Researcher: How does a binder grip a helical surface that mixes acidic side chains with hydrophobic patches, when burying either kind against the wrong partner costs energy? My target is an HPt domain-containing protein from Planctomycetaceae, and my minibinder has 78 residues.

Target: MISTQNLEPVRSEYADDEDFAELLEMFAEEIPDRRQRLEAAFADQNIEEVKTLAHQLKGAGGGYGYPDLTVVAARLESACKELDSAAMQTHYEALHAYLARITH

Starting binder: RRDRRDRRDRRDRERRERIRRSLILDAKQTYNLVVRLIDVIERALRGGGSSRRYIERLIKMLEQAVDNLIDIFERLAQ

Modeller: Every structure and outcome here is computed rather than measured. The starting binder has no reliably predicted placement on the target.

Researcher: Would you expect R20L with Q29L to help it engage?

Modeller: No, predicted engagement seems unaffected. Both substitutions make the binder's first helix more hydrophobic, but no dependable pose emerges. The start remains the parent sequence.

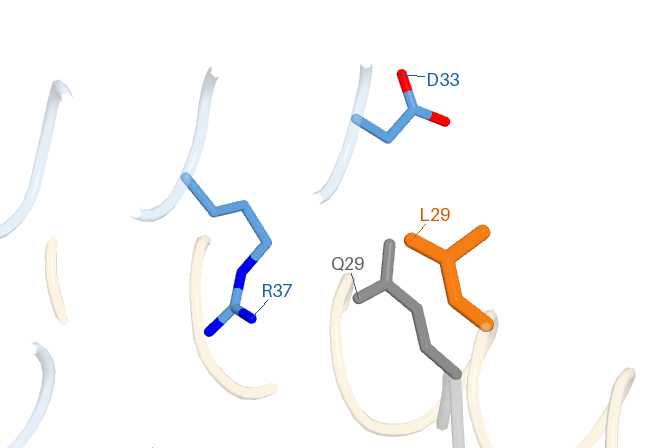
Q29L near target D33 and R37, with the old side chain gray, the new one orange and target residues blue. Only one of the repeated predictions is pictured each time, with dashes for its possible hydrogen bonds; the discussion ignores those that don't recur across predictions.

Researcher: Is the I19S and R36S variant worth synthesizing for tighter binding?

Modeller: Probably not; predicted binding looks unchanged. Small serines in that helix leave the placement uncertain, so neither is kept.

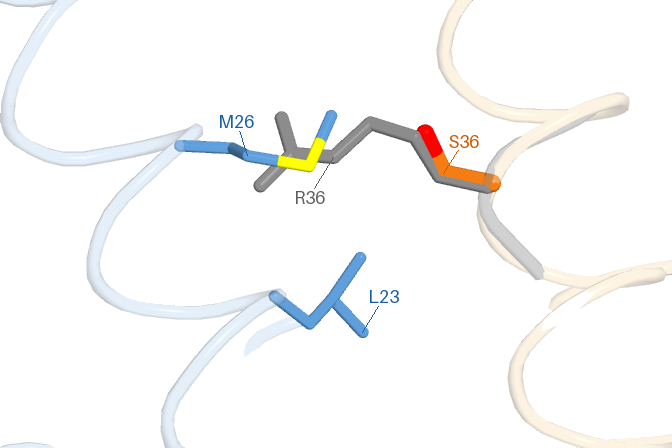
R36S near target L23 and M26, with the old binder laid onto the new pose.

Researcher: Could L25W with D26N weaken the interaction?

Modeller: Unlikely; it is predicted to stay similar. Adding a ring and removing a charge on the first helix still yields no trustworthy contacts. The parent sequence stands.

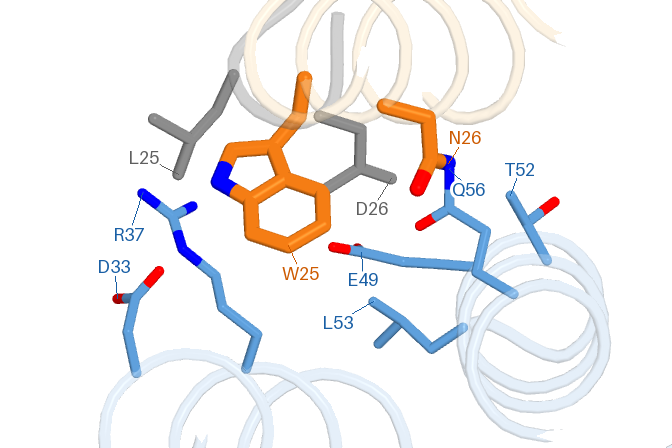
L25W and D26N near target D33, R37, E49, T52, L53 and Q56.

Researcher: I'm worried M61I might wreck binding. Should I be?

Modeller: No, it should greatly enhance predicted binding. A well-defined pose appears, with I61 on the binder's second helix nestled against target L23, G63 and Y64. Branched isoleucine is less flexible than methionine and plausibly fits this hydrophobic patch better. This becomes the parent sequence.

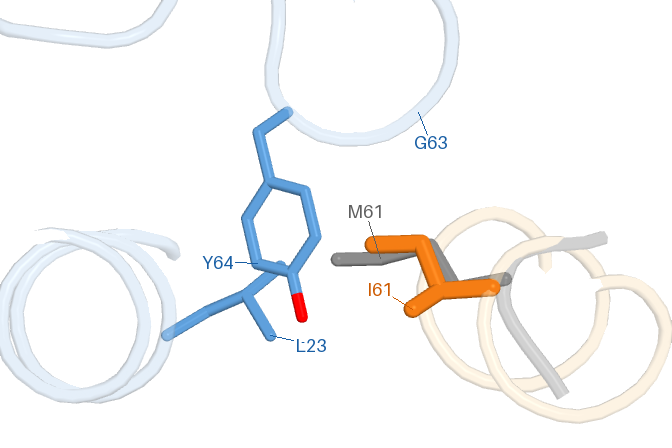
M61I with target L23, G63 and Y64.

Researcher: Would you expect S22A with D71N to help?

Modeller: Yes, it is predicted to help. Binder S22 hydrogen-bonds to target E49, whereas A22 simply rests against it. Position 71, on the second helix, has no persistent contact either way. Binder L25 now meets target R37, while binder D26 loses its packing there and Q29 its hydrogen bond. Alanine may steady the helix, and removing aspartate may suit an acidic target, but I cannot separate them. Both carry forward.

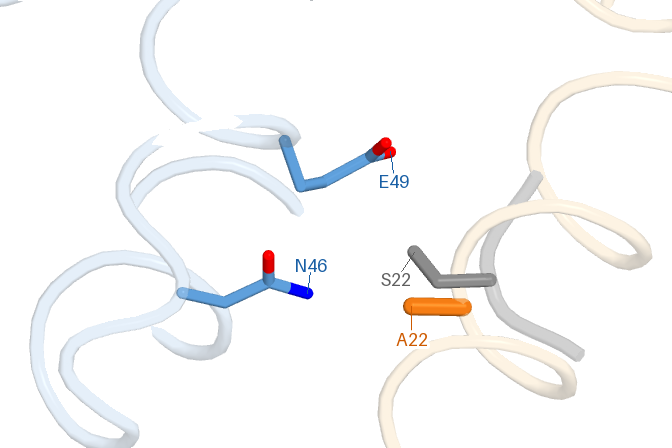
S22A with target N46 and E49.

Researcher: Is A22S with I61M worth synthesizing?

Modeller: No, it is predicted to bind far worse. The binder loses its defined pose, including A22 against target E49 and I61 in the hydrophobic patch. That fits the earlier importance of I61, though both positions change here. Neither reversal is kept.

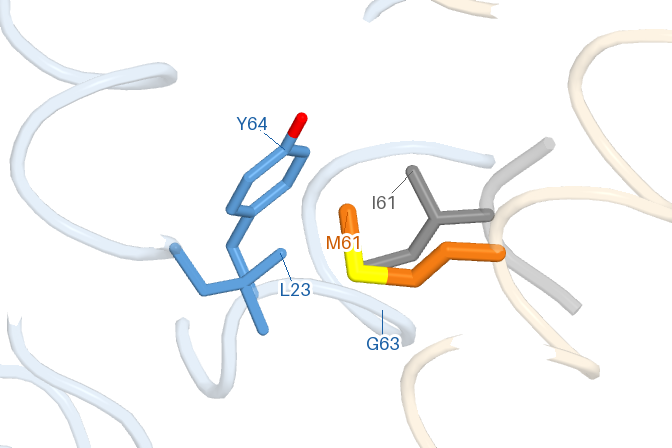
I61M with target L23, G63 and Y64.

Researcher: Could I19E with D26T weaken the interaction?

Modeller: Unlikely; the prediction is that they strengthen it. Binder E19 lies against target N46, which I19 only grazes. Binder D26 forms a salt bridge with target R37 and a hydrogen bond to Q56, but sits near negative E49. Neutral T26 hydrogen-bonds to both R37 and E49, plausibly relieving repulsion. Binder T30 picks up target Q56, while binder R15 loses its bonds to the target backbone. Both substitutions join the parent sequence and share the credit.

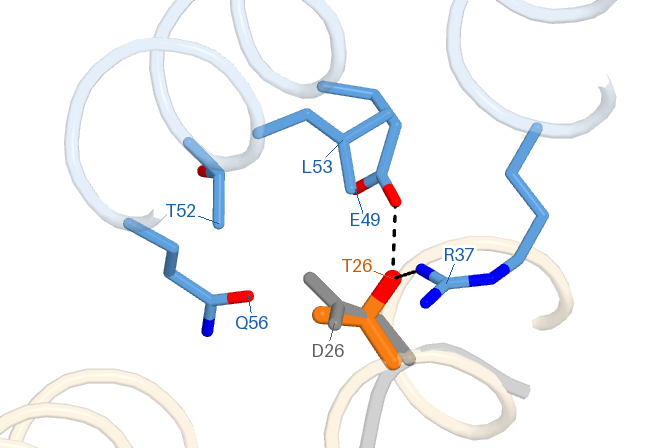
D26T with target R37, E49, T52, L53 and Q56.

Researcher: Should I worry about V40L with N68D?

Modeller: No, they seem to leave predicted binding alone. Binder V40 touches target E22, and the longer leucine also reaches L23 and M26. On the second helix, D68 only skims target H55 and Q56, where N68 sits against Q56. Binder Y54 also loses a hydrogen bond to the target D19 backbone. Gains and losses may cancel, and the parent sequence stays.

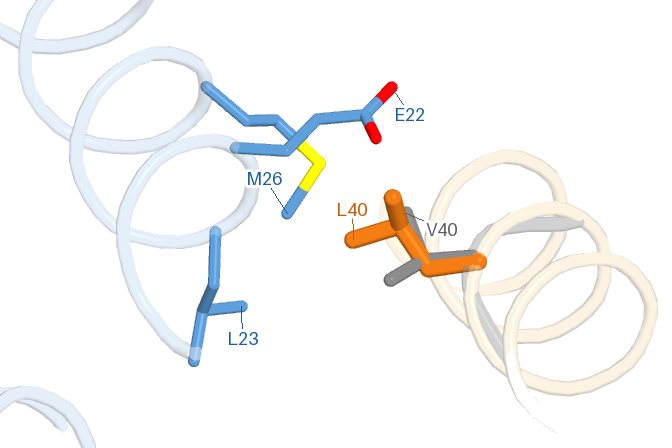
V40L with target E22, L23 and M26.

Researcher: Would you expect L33T to help?

Modeller: No, modelled engagement looks much the same. Binder L33, in the first helix, only brushes target M26, E30, R34 and Y64. Threonine contacts and hydrogen-bonds to E30, but that bond may merely replace one to water. L33 stays.

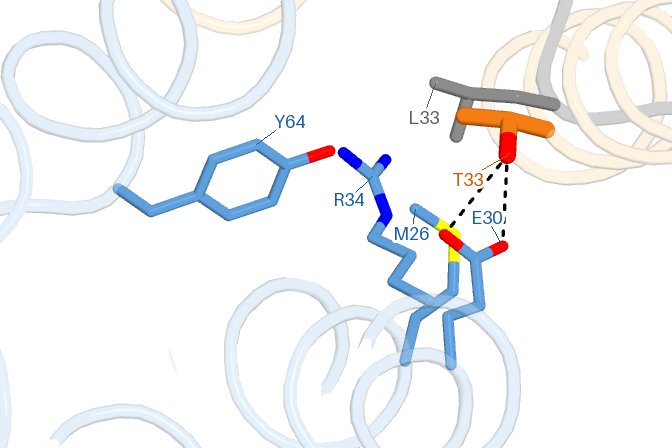
L33T with target M26, E30, R34 and Y64.

Researcher: Is R18V worth synthesizing?

Modeller: No, it probably binds worse, by the prediction. Binder R18, at one end of the interface, forms a salt bridge with target D44. Short, uncharged valine hardly reaches it, which likely explains the loss. R18 stays.

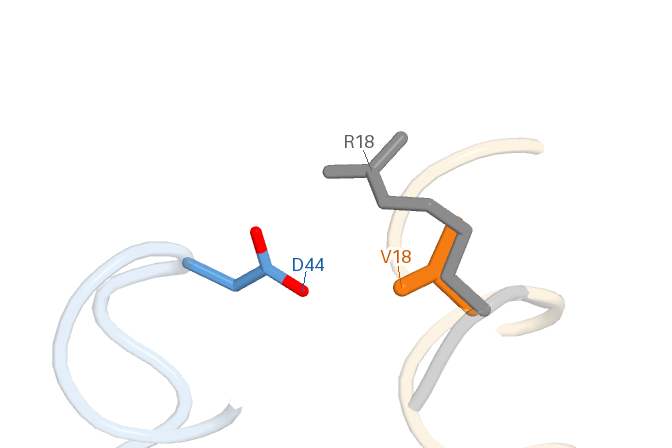
R18V with target D44.

Researcher: Could R43S weaken the interaction?

Modeller: Yes, it is predicted to weaken it greatly. Binder R43, late in the first helix, forms a salt bridge with target E22. Serine lacks both the reach and the charge, and the whole pose becomes uncertain, suggesting that this pair anchors it. R43 stays.

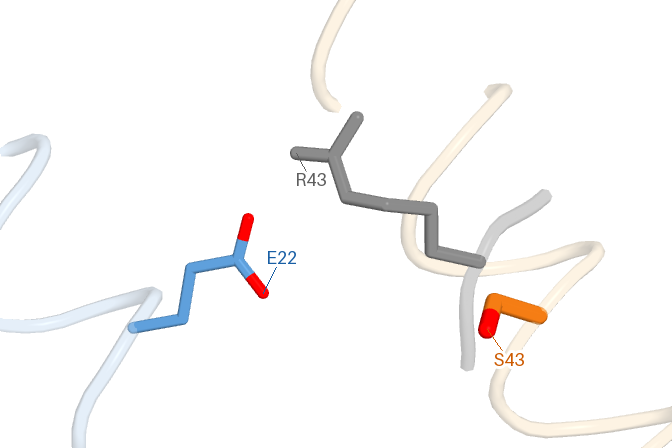
R43S with target E22.

Researcher: Might Q64F with I72V wreck binding?

Modeller: No, predicted binding is about the same. On the second helix, Q64 covers target G59, and phenylalanine extends over H55 and Q56 too. Binder I72 grazes target Q56, and valine grazes T52 as well. The broader contact brings no evident gain, so neither is kept.

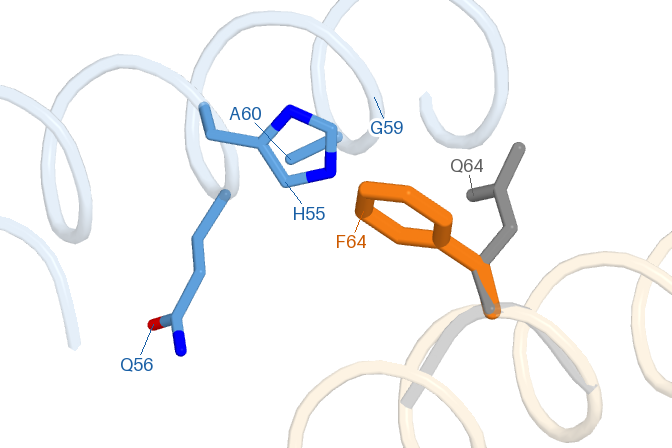
Q64F with target H55, Q56, G59 and A60.

Researcher: Would you expect E19I with N68D to help?

Modeller: No, it should hinder predicted engagement. Binder I19 loses most of glutamate's contact with target N46, while position 68 still meets target Q56 and binder R15 regains a bond to the target Q45 backbone. Since N68D is tolerated alongside V40L, I suspect position 19, where a polar side chain may better suit N46. No variant isolates it, and the parent sequence holds.

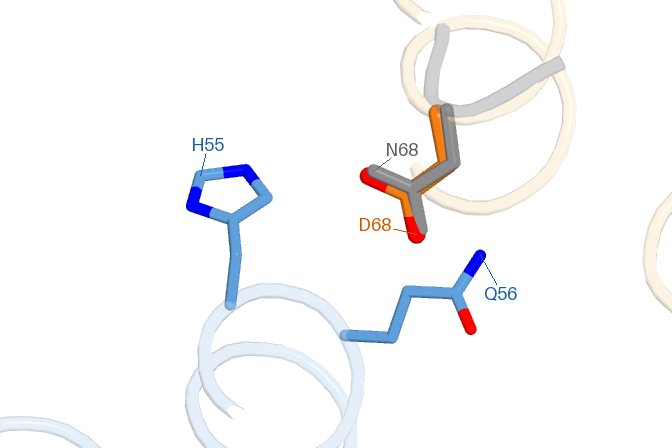
N68D with target H55 and Q56.

Researcher: Is R57Y worth synthesizing?

Modeller: No, it is predicted to bind much worse. Binder R57, on the second helix, hydrogen-bonds to target Y14 and the G62 backbone while lying against F20 and G63. Tyrosine keeps these contacts and adds more, but its neighbours suffer. Binder S51 loses its backbone bond to target D19, R53 its salt bridge with target D17, and Y54 its contact with target L23. The rigid ring may displace this end of the helix, and the lost charge may matter too. R57 stays.

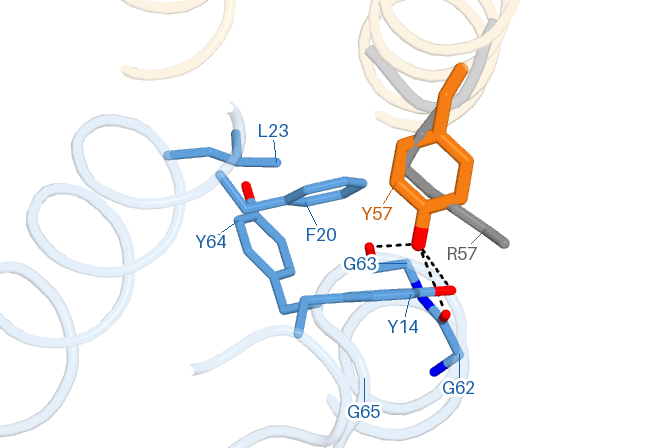
R57Y with target Y14, F20, L23, G62, G63, Y64 and G65.

Researcher: Could R8G weaken the interaction?

Modeller: Unlikely; it should stay similar in the model. Position 8 lies early in the binder's first helix, and neither residue makes lasting contact with the target. The substitution is not kept.

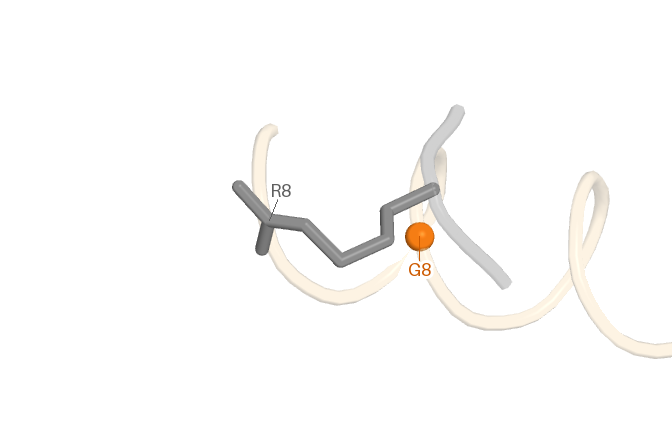
R8G, with no target residue close enough to be drawn.

Researcher: Should I worry about L23F with N68R?

Modeller: Yes, binding is predicted to worsen sharply. The binder adopts a different pose, losing the light touch of its L23 on target E49 and the contact of its N68 with target Q56. Neither new side chain holds the target. Added bulk could be responsible, but the contacts do not show which substitution matters. Both are dropped.

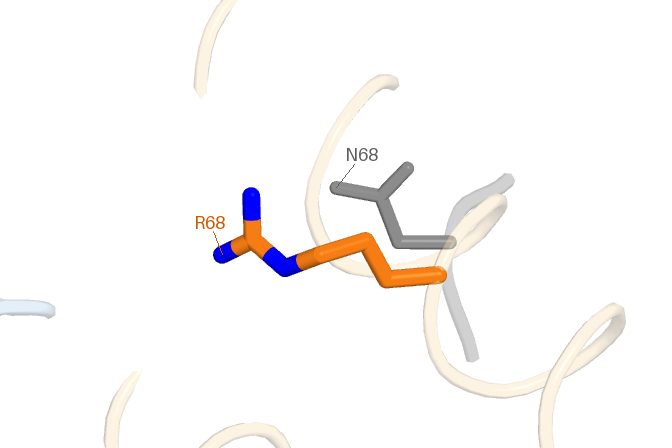
N68R, with the old binder laid onto the new pose and no target residue close enough to be drawn.

Researcher: Which design is best overall?

Modeller: The one carrying I19E, S22A, D26T, M61I and D71N. Its predicted binding is far better than the start's, with a confidently modelled interface.

Final binder: RRDRRDRRDRRDRERRERERRALILTAKQTYNLVVRLIDVIERALRGGGSSRRYIERLIKILEQAVDNLINIFERLAQ

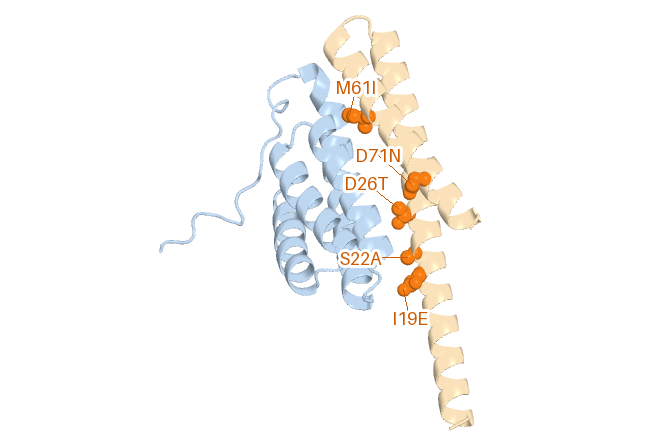
The final complex, with the target pale blue, the binder pale orange and side chains that differ from the start as orange spheres.

Researcher: What does this target want from a binder?

Modeller: The predictions favor a hydrophobic centre bordered by arginines. Binder I61 fits against target L23, G63 and Y64, with binder Y54 and L58 also covering L23 and binder L37 covering M26. Binder R43 and R18 pair with target E22 and D44, and binder R57 lies beside target Y14 and F20. Replacing any of these arginines is unfavorable in the variants tried. Binder R36 and R53 supply further salt bridges, though their separate worth is unresolved.

Near target N46, E49 and R37, the predictions favor polar E19, small A22 and neutral, hydrogen-bonding T26, each introduced as part of a pair. They argue against methionine at binder position 61, tyrosine at 57, and enlarging 23 and 68 together. Extra contacts alone, as at 33, 40 or 64, do not promise tighter predicted binding.